# Fitting a nanobody to a MerR family regulator

The target is a MerR family transcriptional regulator.

Target sequence: MSKIVVTQATVIGKTRALSAEELAHACDAEVEWVARLVEVGIVPARGRQPAEWRFYSLDLRRAREARRLERDMGAGLDAAALILDLCQEVRQLKARLRALGEPPA

Starting nanobody: EVQLVESGGGLVQPGGSLRLSCAASGFTLRAGGTSWVRQAPGKGLEWIGRIYQAGLTIYNPSLKSLVTISRDNSKNTLYLQMNSLRAEDTATYYCATTLFLDEDEREDYWGQGTTVTVSS

Structure prediction before any mutation:
Amino acid sequence: MSKIVVTQATVIGKTRALSAEELAHACDAEVEWVARLVEVGIVPARGRQPAEWRFYSLDLRRAREARRLERDMGAGLDAAALILDLCQEVRQLKARLRALGEPPA
Amino acid sequence: EVQLVESGGGLVQPGGSLRLSCAASGFTLRAGGTSWVRQAPGKGLEWIGRIYQAGLTIYNPSLKSLVTISRDNSKNTLYLQMNSLRAEDTATYYCATTLFLDEDEREDYWGQGTTVTVSS
Repeated sequence: MSKIVVTQATVIGKTRALSAEELAHACDAEVEWVARLVEVGIVPARGRQPAEWRFYSLDLRRAREARRLERDMGAGLDAAALILDLCQEVRQLKARLRALGEPPA
Repeated sequence: EVQLVESGGGLVQPGGSLRLSCAASGFTLRAGGTSWVRQAPGKGLEWIGRIYQAGLTIYNPSLKSLVTISRDNSKNTLYLQMNSLRAEDTATYYCATTLFLDEDEREDYWGQGTTVTVSS
């Protein structure tokens, strides 16, 4: 069976949204761990309550990076959140420098 | 749905202080990069500062001695404390959030703004 069935979550023009359970599964983790990512601010929870939370491609990338920081470097999630913040700021500054014609460092 | 609502603006005397609020709904505020921006009458937008997930705060250098950004996660609310206000601080103050879906796909959200008038 090679056909992919389009789900309700991926009907219109955007990256497919993941539930908290799907995000947890993609990170080899529990839903409680995803709640901790939201609590420390690593990923935003879009939705009014946990059952309605939606996560997108960049959230999955950040969650996987947080998992790697935990497992490979022994970082707590608060430290992982700060590291990811700084990386995002560096990425944004490098993009700004490229727009001004300066080479990245 | 994602919403940002600013409040706390009004008339204040020179040298006074004021705290503005930005209440967020439909997403967890702490997880995004959220900024305060202002626009004085007849002028362009001026960035004030931004708070990140772990509480790292970066300010416009010309304003950093006058303002403090903080967040109350239990209320999903961002604050802007302004001190020693002057007439040139008269402006409409906005909070703004960018939420990324992917590296090249994002959604920008702005509140409607709250107006601060500094006059004697």

Numbering runs sequentially along each chain and follows no antibody scheme. The site combines a target loop around Pro44 with helices bearing both nonpolar and charged side chains. Every structure and binding effect described here is a computed prediction, however plausible, and none has been measured.

Initially, the nanobody's first binding loop, CDR1, lies against the target loop. CDR2 meets target Asp85 and Glu89, while CDR3 reaches target Leu58 and Arg61. Each variant is built on the best design so far, the incumbent, and compared with it.

## 1. Thr28Phe

The Thr28Phe variant is dropped, as it is predicted to bind worse. In CDR1, Thr28 hydrogen-bonds to the backbone of target Ala45. Phenylalanine adds bulk and lacks the hydroxyl, either of which may matter, but the variant cannot be placed reliably.

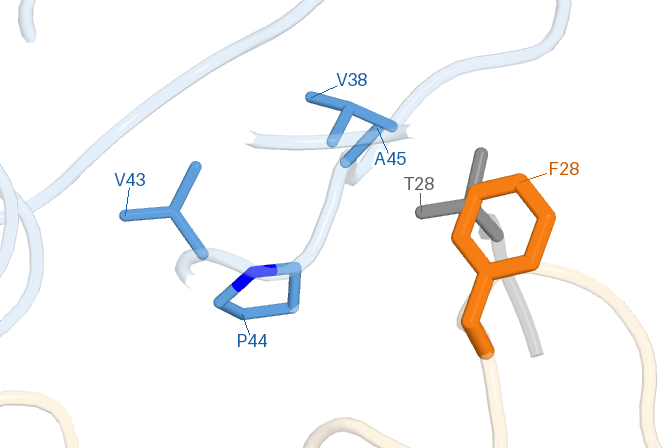
Thr28Phe near target Pro44 and Ala45, with the old side chain gray, the new one orange and target residues blue. Throughout, dashed lines are the polar contacts of just the one model drawn; the description keeps to bonds found in a majority of the models.

## 2. Thr28Val + Tyr52Lys

Modelling Thr28Val + Tyr52Lys indicates that the pair hurts binding. Valine removes the Thr28 hydroxyl, while lysine replaces a CDR2 tyrosine that rests against target Asp85 and hydrogen-bonds to Glu89. A positive charge might seem suited to these acids, but no dependable pose emerges to support that idea.

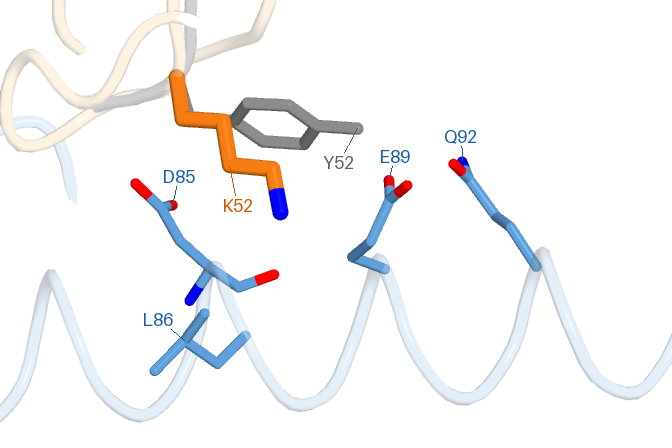
Tyr52Lys, laid onto the earlier pose, near target Asp85 and Glu89.

## 3. Gly33Trp + Thr34Ser

Versus the incumbent, Gly33Trp + Thr34Ser is predicted to be the stronger binder, and both changes are kept. Neither original CDR1 residue has a steady target contact. Trp33 now lies against target Gln88, Glu89 and Gln92, while binder Ser34 remains unengaged. The broad ring plausibly fills a gap, although its contribution is not isolated.

The pose shifts: binder Arg50 gains a salt bridge to target Glu89, and binder Phe100 and Arg106 reach target Gln88 and Gln92, respectively. Losses include contacts with target Arg46 and Tyr56.

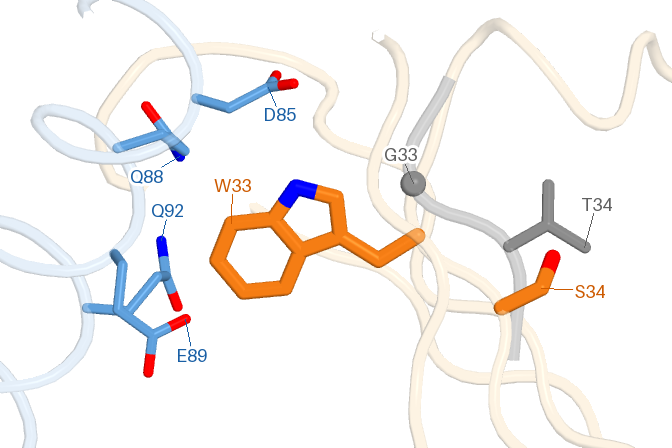
Gly33Trp + Thr34Ser with target Gln88, Glu89 and Gln92.

## 4. Ala31Asn + Phe100Thr

Ala31Asn + Phe100Thr is discarded, with far weaker predicted binding. Ala31 in CDR1 touches target Pro44, and Phe100 in CDR3 leans on target Gln88 and Gln92. Polar replacements may spoil this packing, but their placement is uncertain and their effects cannot be separated.

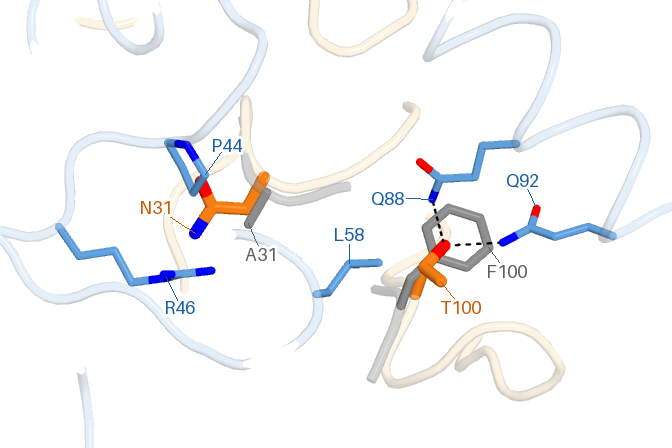
Ala31Asn + Phe100Thr with target Pro44, Gln88 and Gln92.

## 5. Tyr52Asp + Leu56Glu

Evaluating Tyr52Asp + Leu56Glu shows a large loss in computed binding. In CDR2, Tyr52 hydrogen-bonds to target Glu89, and Leu56 grazes target Leu82. The variant has no trustworthy pose, but two new carboxylates facing an acidic stretch of helix suggest repulsion.

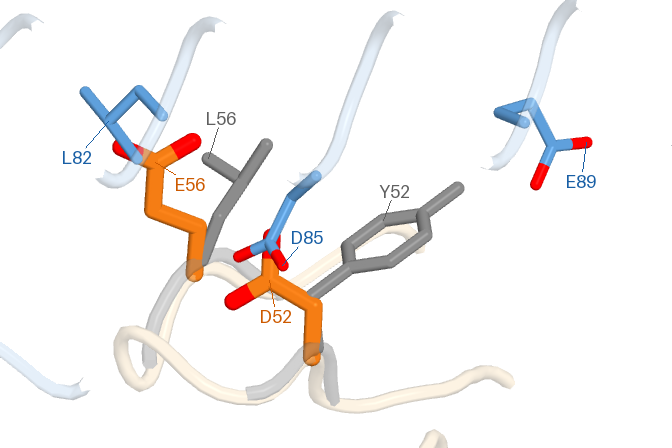
Tyr52Asp + Leu56Glu, laid onto the earlier pose, near target Leu82, Asp85 and Glu89.

## 6. Gln53Asn

Against the incumbent, Gln53Asn is expected to be the weaker binder. Gln53 in CDR2 lightly touches target Gly41, Ile42, Arg62 and Asp85. Asparagine keeps the amide on a shorter chain, so reach may matter, though the new geometry is unresolved.

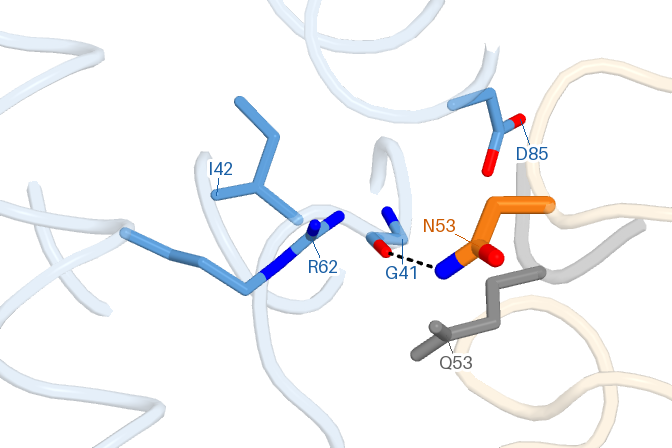
Gln53Asn among target Gly41, Ile42, Arg62 and Asp85.

## 7. Arg50Tyr + Leu101Met

The Arg50Tyr + Leu101Met variant is rejected, as it is predicted to bind far worse. Tyrosine cannot supply the salt bridge from CDR2 Arg50 to target Glu89, whereas CDR3 Leu101 only brushes target Leu58. The lost charge is the likelier cause, but paired changes and an uncertain pose leave this open.

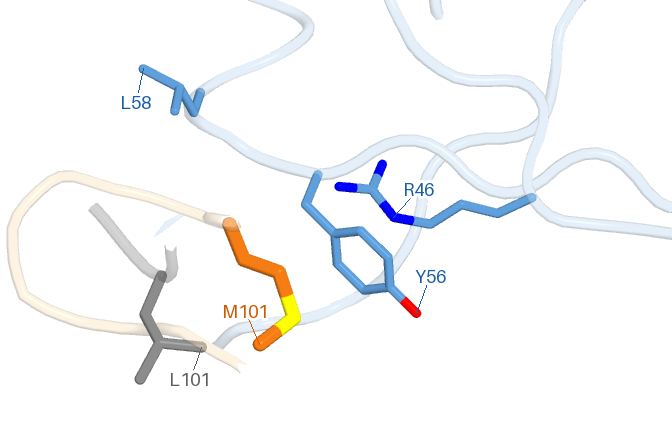
Leu101Met near target Arg46, Tyr56 and Leu58.

## 8. Ala31Ile

When modelled, Ala31Ile hurts binding. The larger CDR1 side chain keeps its contact with target Pro44 and adds target Arg46, while the pose shifts. Accommodating a branched residue may cost more than the added contact returns.

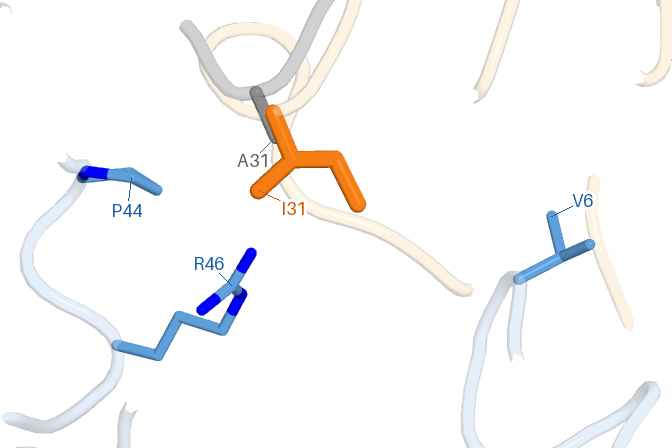
Ala31Ile beside target Pro44 and Arg46.

## 9. Glu103Ser

Compared with the incumbent, Glu103Ser is predicted to bind more strongly, and it takes over. Glu103 in CDR3 forms a salt bridge with target Arg61 and touches target Arg91. Serine instead hydrogen-bonds to Arg61, and its backbone bonds to target Gln88. A small polar residue may seat the loop well enough to outweigh the lost charge pair.

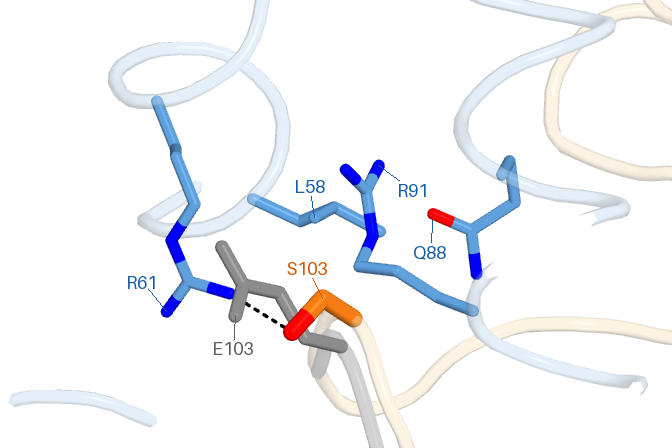
Glu103Ser with target Arg61, Gln88 and Arg91.

## 10. Phe100Tyr

Phe100Tyr is dropped, with predicted binding much worse. The CDR3 phenyl ring sits against target Gln88 and Gln92, and adding just a hydroxyl leaves no reliable pose. That group may lack either room or a hydrogen-bonding partner.

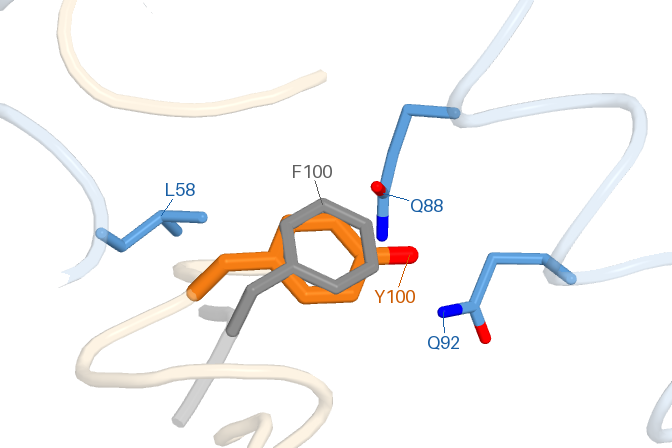
Phe100Tyr near target Leu58, Gln88 and Gln92.

## 11. Trp33Ser + Ala54Gln

Binding is computed for Trp33Ser + Ala54Gln, which weakens it greatly. Serine removes the CDR1 ring covering target Gln88, Glu89 and Gln92. Glutamine enlarges a CDR2 residue that nestles against target Ala81 and bonds through its backbone to target Asp85. Lost packing and crowding are both plausible, and no dependable structure distinguishes them.

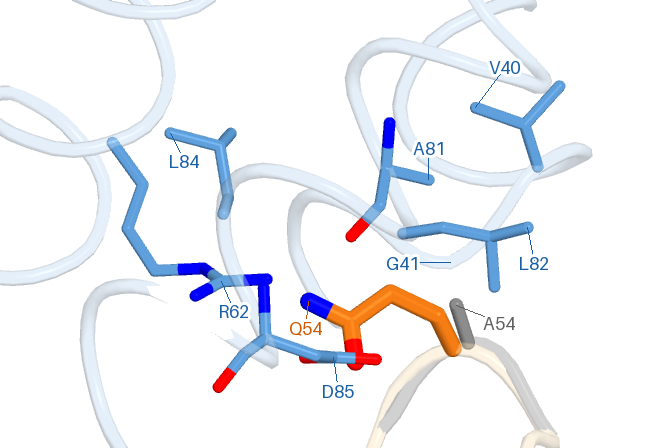
Ala54Gln, laid onto the earlier pose, near target Gly41, Ala81 and Asp85.

## 12. Gln53Arg + Ser103Glu

Relative to the incumbent, Gln53Arg + Ser103Glu is the weaker predicted binder. Where binder Gln53 makes only light contacts, arginine forms a salt bridge with target Asp85 but also approaches the like charge of target Arg62. Binder Glu103 trades serine's hydrogen bonds for contact with target Leu58. This reversal of a favorable change could explain the loss by itself.

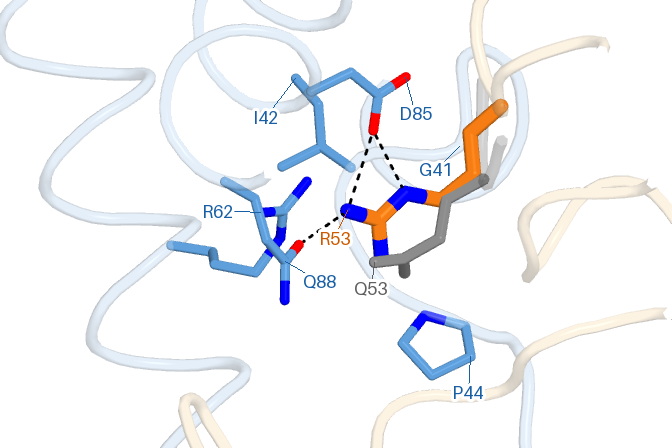
Gln53Arg with target Arg62, Asp85 and Gln88.

## 13. Glu105Asp

The Glu105Asp variant is set aside, with far poorer predicted binding. Glu105 in CDR3 skims target Gln92, whereas aspartate grazes target Lys14 in a different pose. Such marginal contacts do not explain so large an effect.

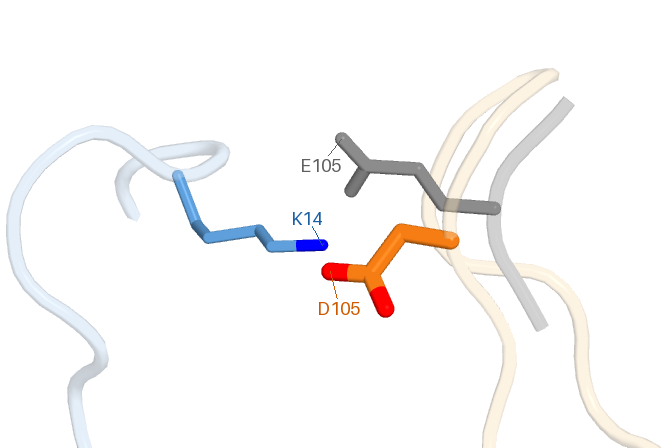
Glu105Asp near target Lys14, with the old binder laid onto the new pose.

## 14. Arg106Glu

Evaluation of Arg106Glu predicts a loss of binding. Either CDR3 side chain hydrogen-bonds to target Gln92, so that contact does not account for the difference. Another negative charge may be unfavorable in an already acidic binder loop.

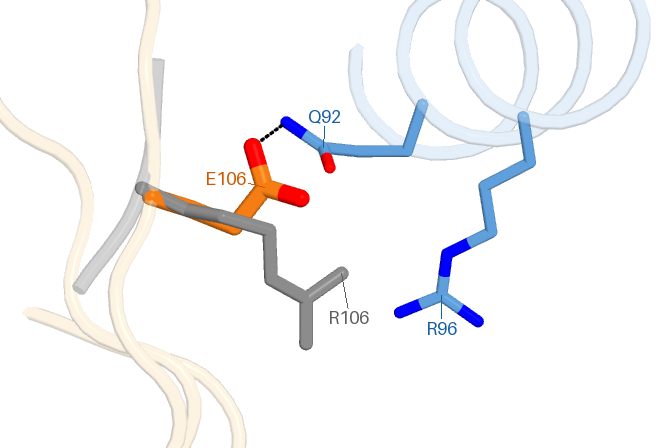
Arg106Glu beside target Gln92 and Arg96.

## 15. Arg30Ser

Versus the incumbent, Arg30Ser is expected to be the stronger binder, and it is carried forward. Arg30 in CDR1 hydrogen-bonds to the backbone of target Val38 and Glu39, while serine merely brushes target Pro44. However, binder Gln53, Ala54 and Leu56 gain packing against target Arg62, Gly41 and Leu86, respectively. Releasing the long arginine may let CDR2 settle closer.

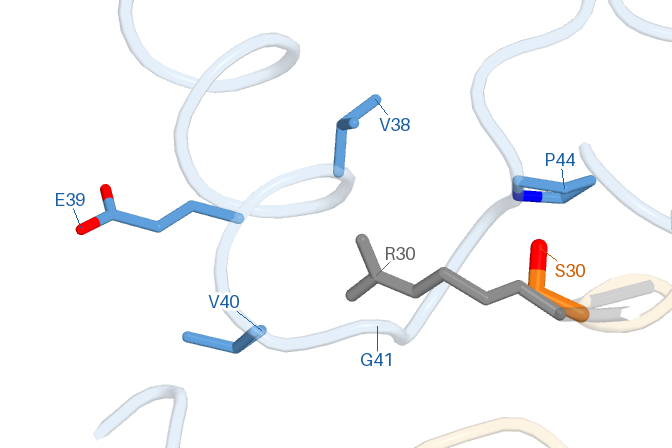
Arg30Ser near target Val38, Glu39 and Pro44.

## 16. Leu99Val

Leu99Val is a keeper, predicted to bind better. Neither side chain at this CDR3 position steadily contacts the target. The pose shifts, and binder Leu56 gains a backbone hydrogen bond to target Asp85, suggesting an indirect benefit, perhaps through loop shape.

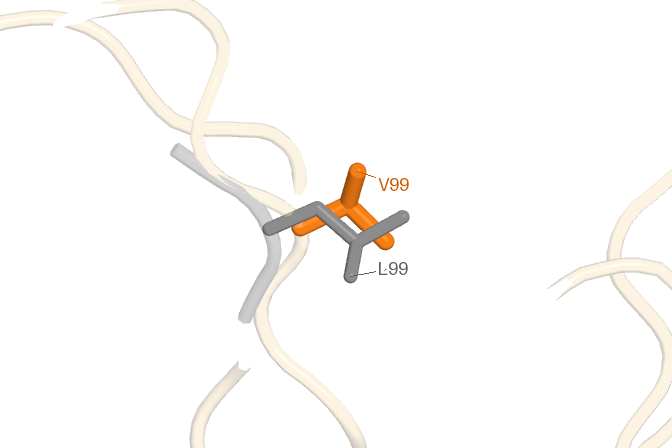
Leu99Val, with no target residue close enough to draw.

## 17. Ser103Trp

Modelling Ser103Trp indicates that it hurts binding. Ser103 in CDR3 now bonds through its backbone to target Gln92. Tryptophan retains that bond and spreads across target Leu58, Arg61, Arg62 and Arg91, but the pose shifts. Binder Trp33 and Gln53 lose hydrogen bonds to target Gln88, as does binder Gly55 to target Asp85, which may outweigh the new packing.

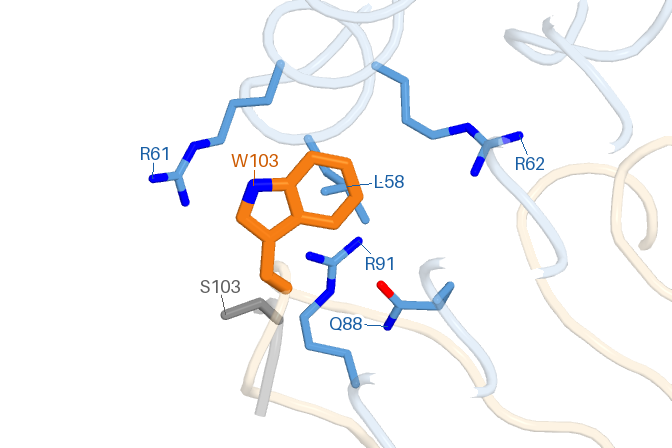
Ser103Trp among target Leu58, Arg61, Arg62 and Arg91.

## 18. Asp102Glu

Against the incumbent, Asp102Glu is predicted to bind about equally well, and it is not adopted. Asp102 in CDR3 lightly touches target Leu58, while the longer glutamate hydrogen-bonds to target Ser57. Hydrogen bonds lost elsewhere, to target Gln88 and Asp85, may cancel the gain.

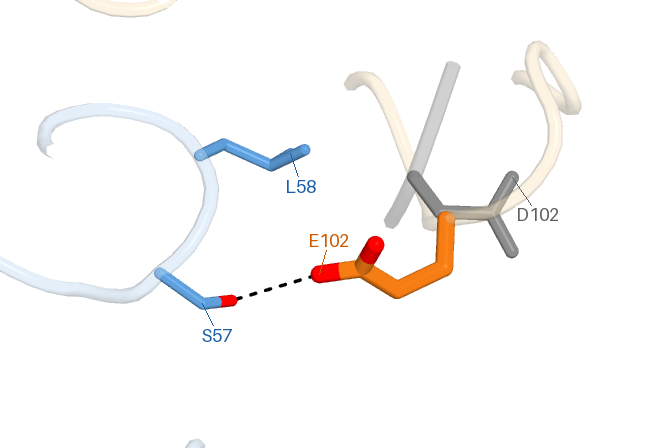
Asp102Glu beside target Ser57 and Leu58.

## The resulting design

The best design is variant 16, which carries Arg30Ser + Gly33Trp + Thr34Ser + Leu99Val + Glu103Ser. It is predicted to bind far better than the starting nanobody, and its interface is modelled with confidence.

Final sequence: EVQLVESGGGLVQPGGSLRLSCAASGFTLSAGWSSWVRQAPGKGLEWIGRIYQAGLTIYNPSLKSLVTISRDNSKNTLYLQMNSLRAEDTATYYCATTVFLDSDEREDYWGQGTTVTVSS

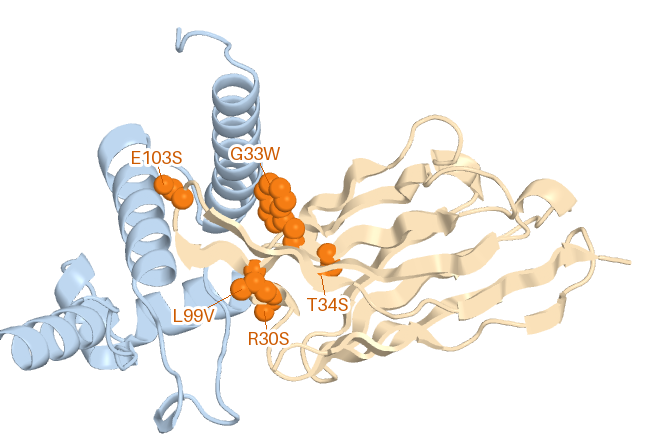
The final complex, with the target pale blue, the binder pale orange and side chains that differ from the start as orange spheres.

## What this target wants from a binder

The predictions favor a close fit along the target helix from Ala81 to Gln92. Aromatic binder residues carry much of it: Trp33 and Phe100 cover target Gln88 and Gln92, while Tyr52 lies against target Asp85 and Glu89. Binder Arg50 supplies a positive partner for Glu89, and binder Arg106 hydrogen-bonds to Gln92.

In CDR2, the favored arrangement has glutamine's long amide at 53, a small alanine at 54 and a nonpolar leucine at 56, with the backbone of residues 54 to 56 bonding to target Asp85. Smaller side chains fare better at binder positions 30, 31, 99 and 103, where serine, alanine, valine and serine are preferred.

The predictions discourage pairing acids at binder positions 52 and 56, adding a hydroxyl to Phe100, shortening Gln53 or Glu105, and reversing the charge of Arg106. They also discourage bulk at 31 and 103, where extra contacts come with a shifted pose and weaker computed binding.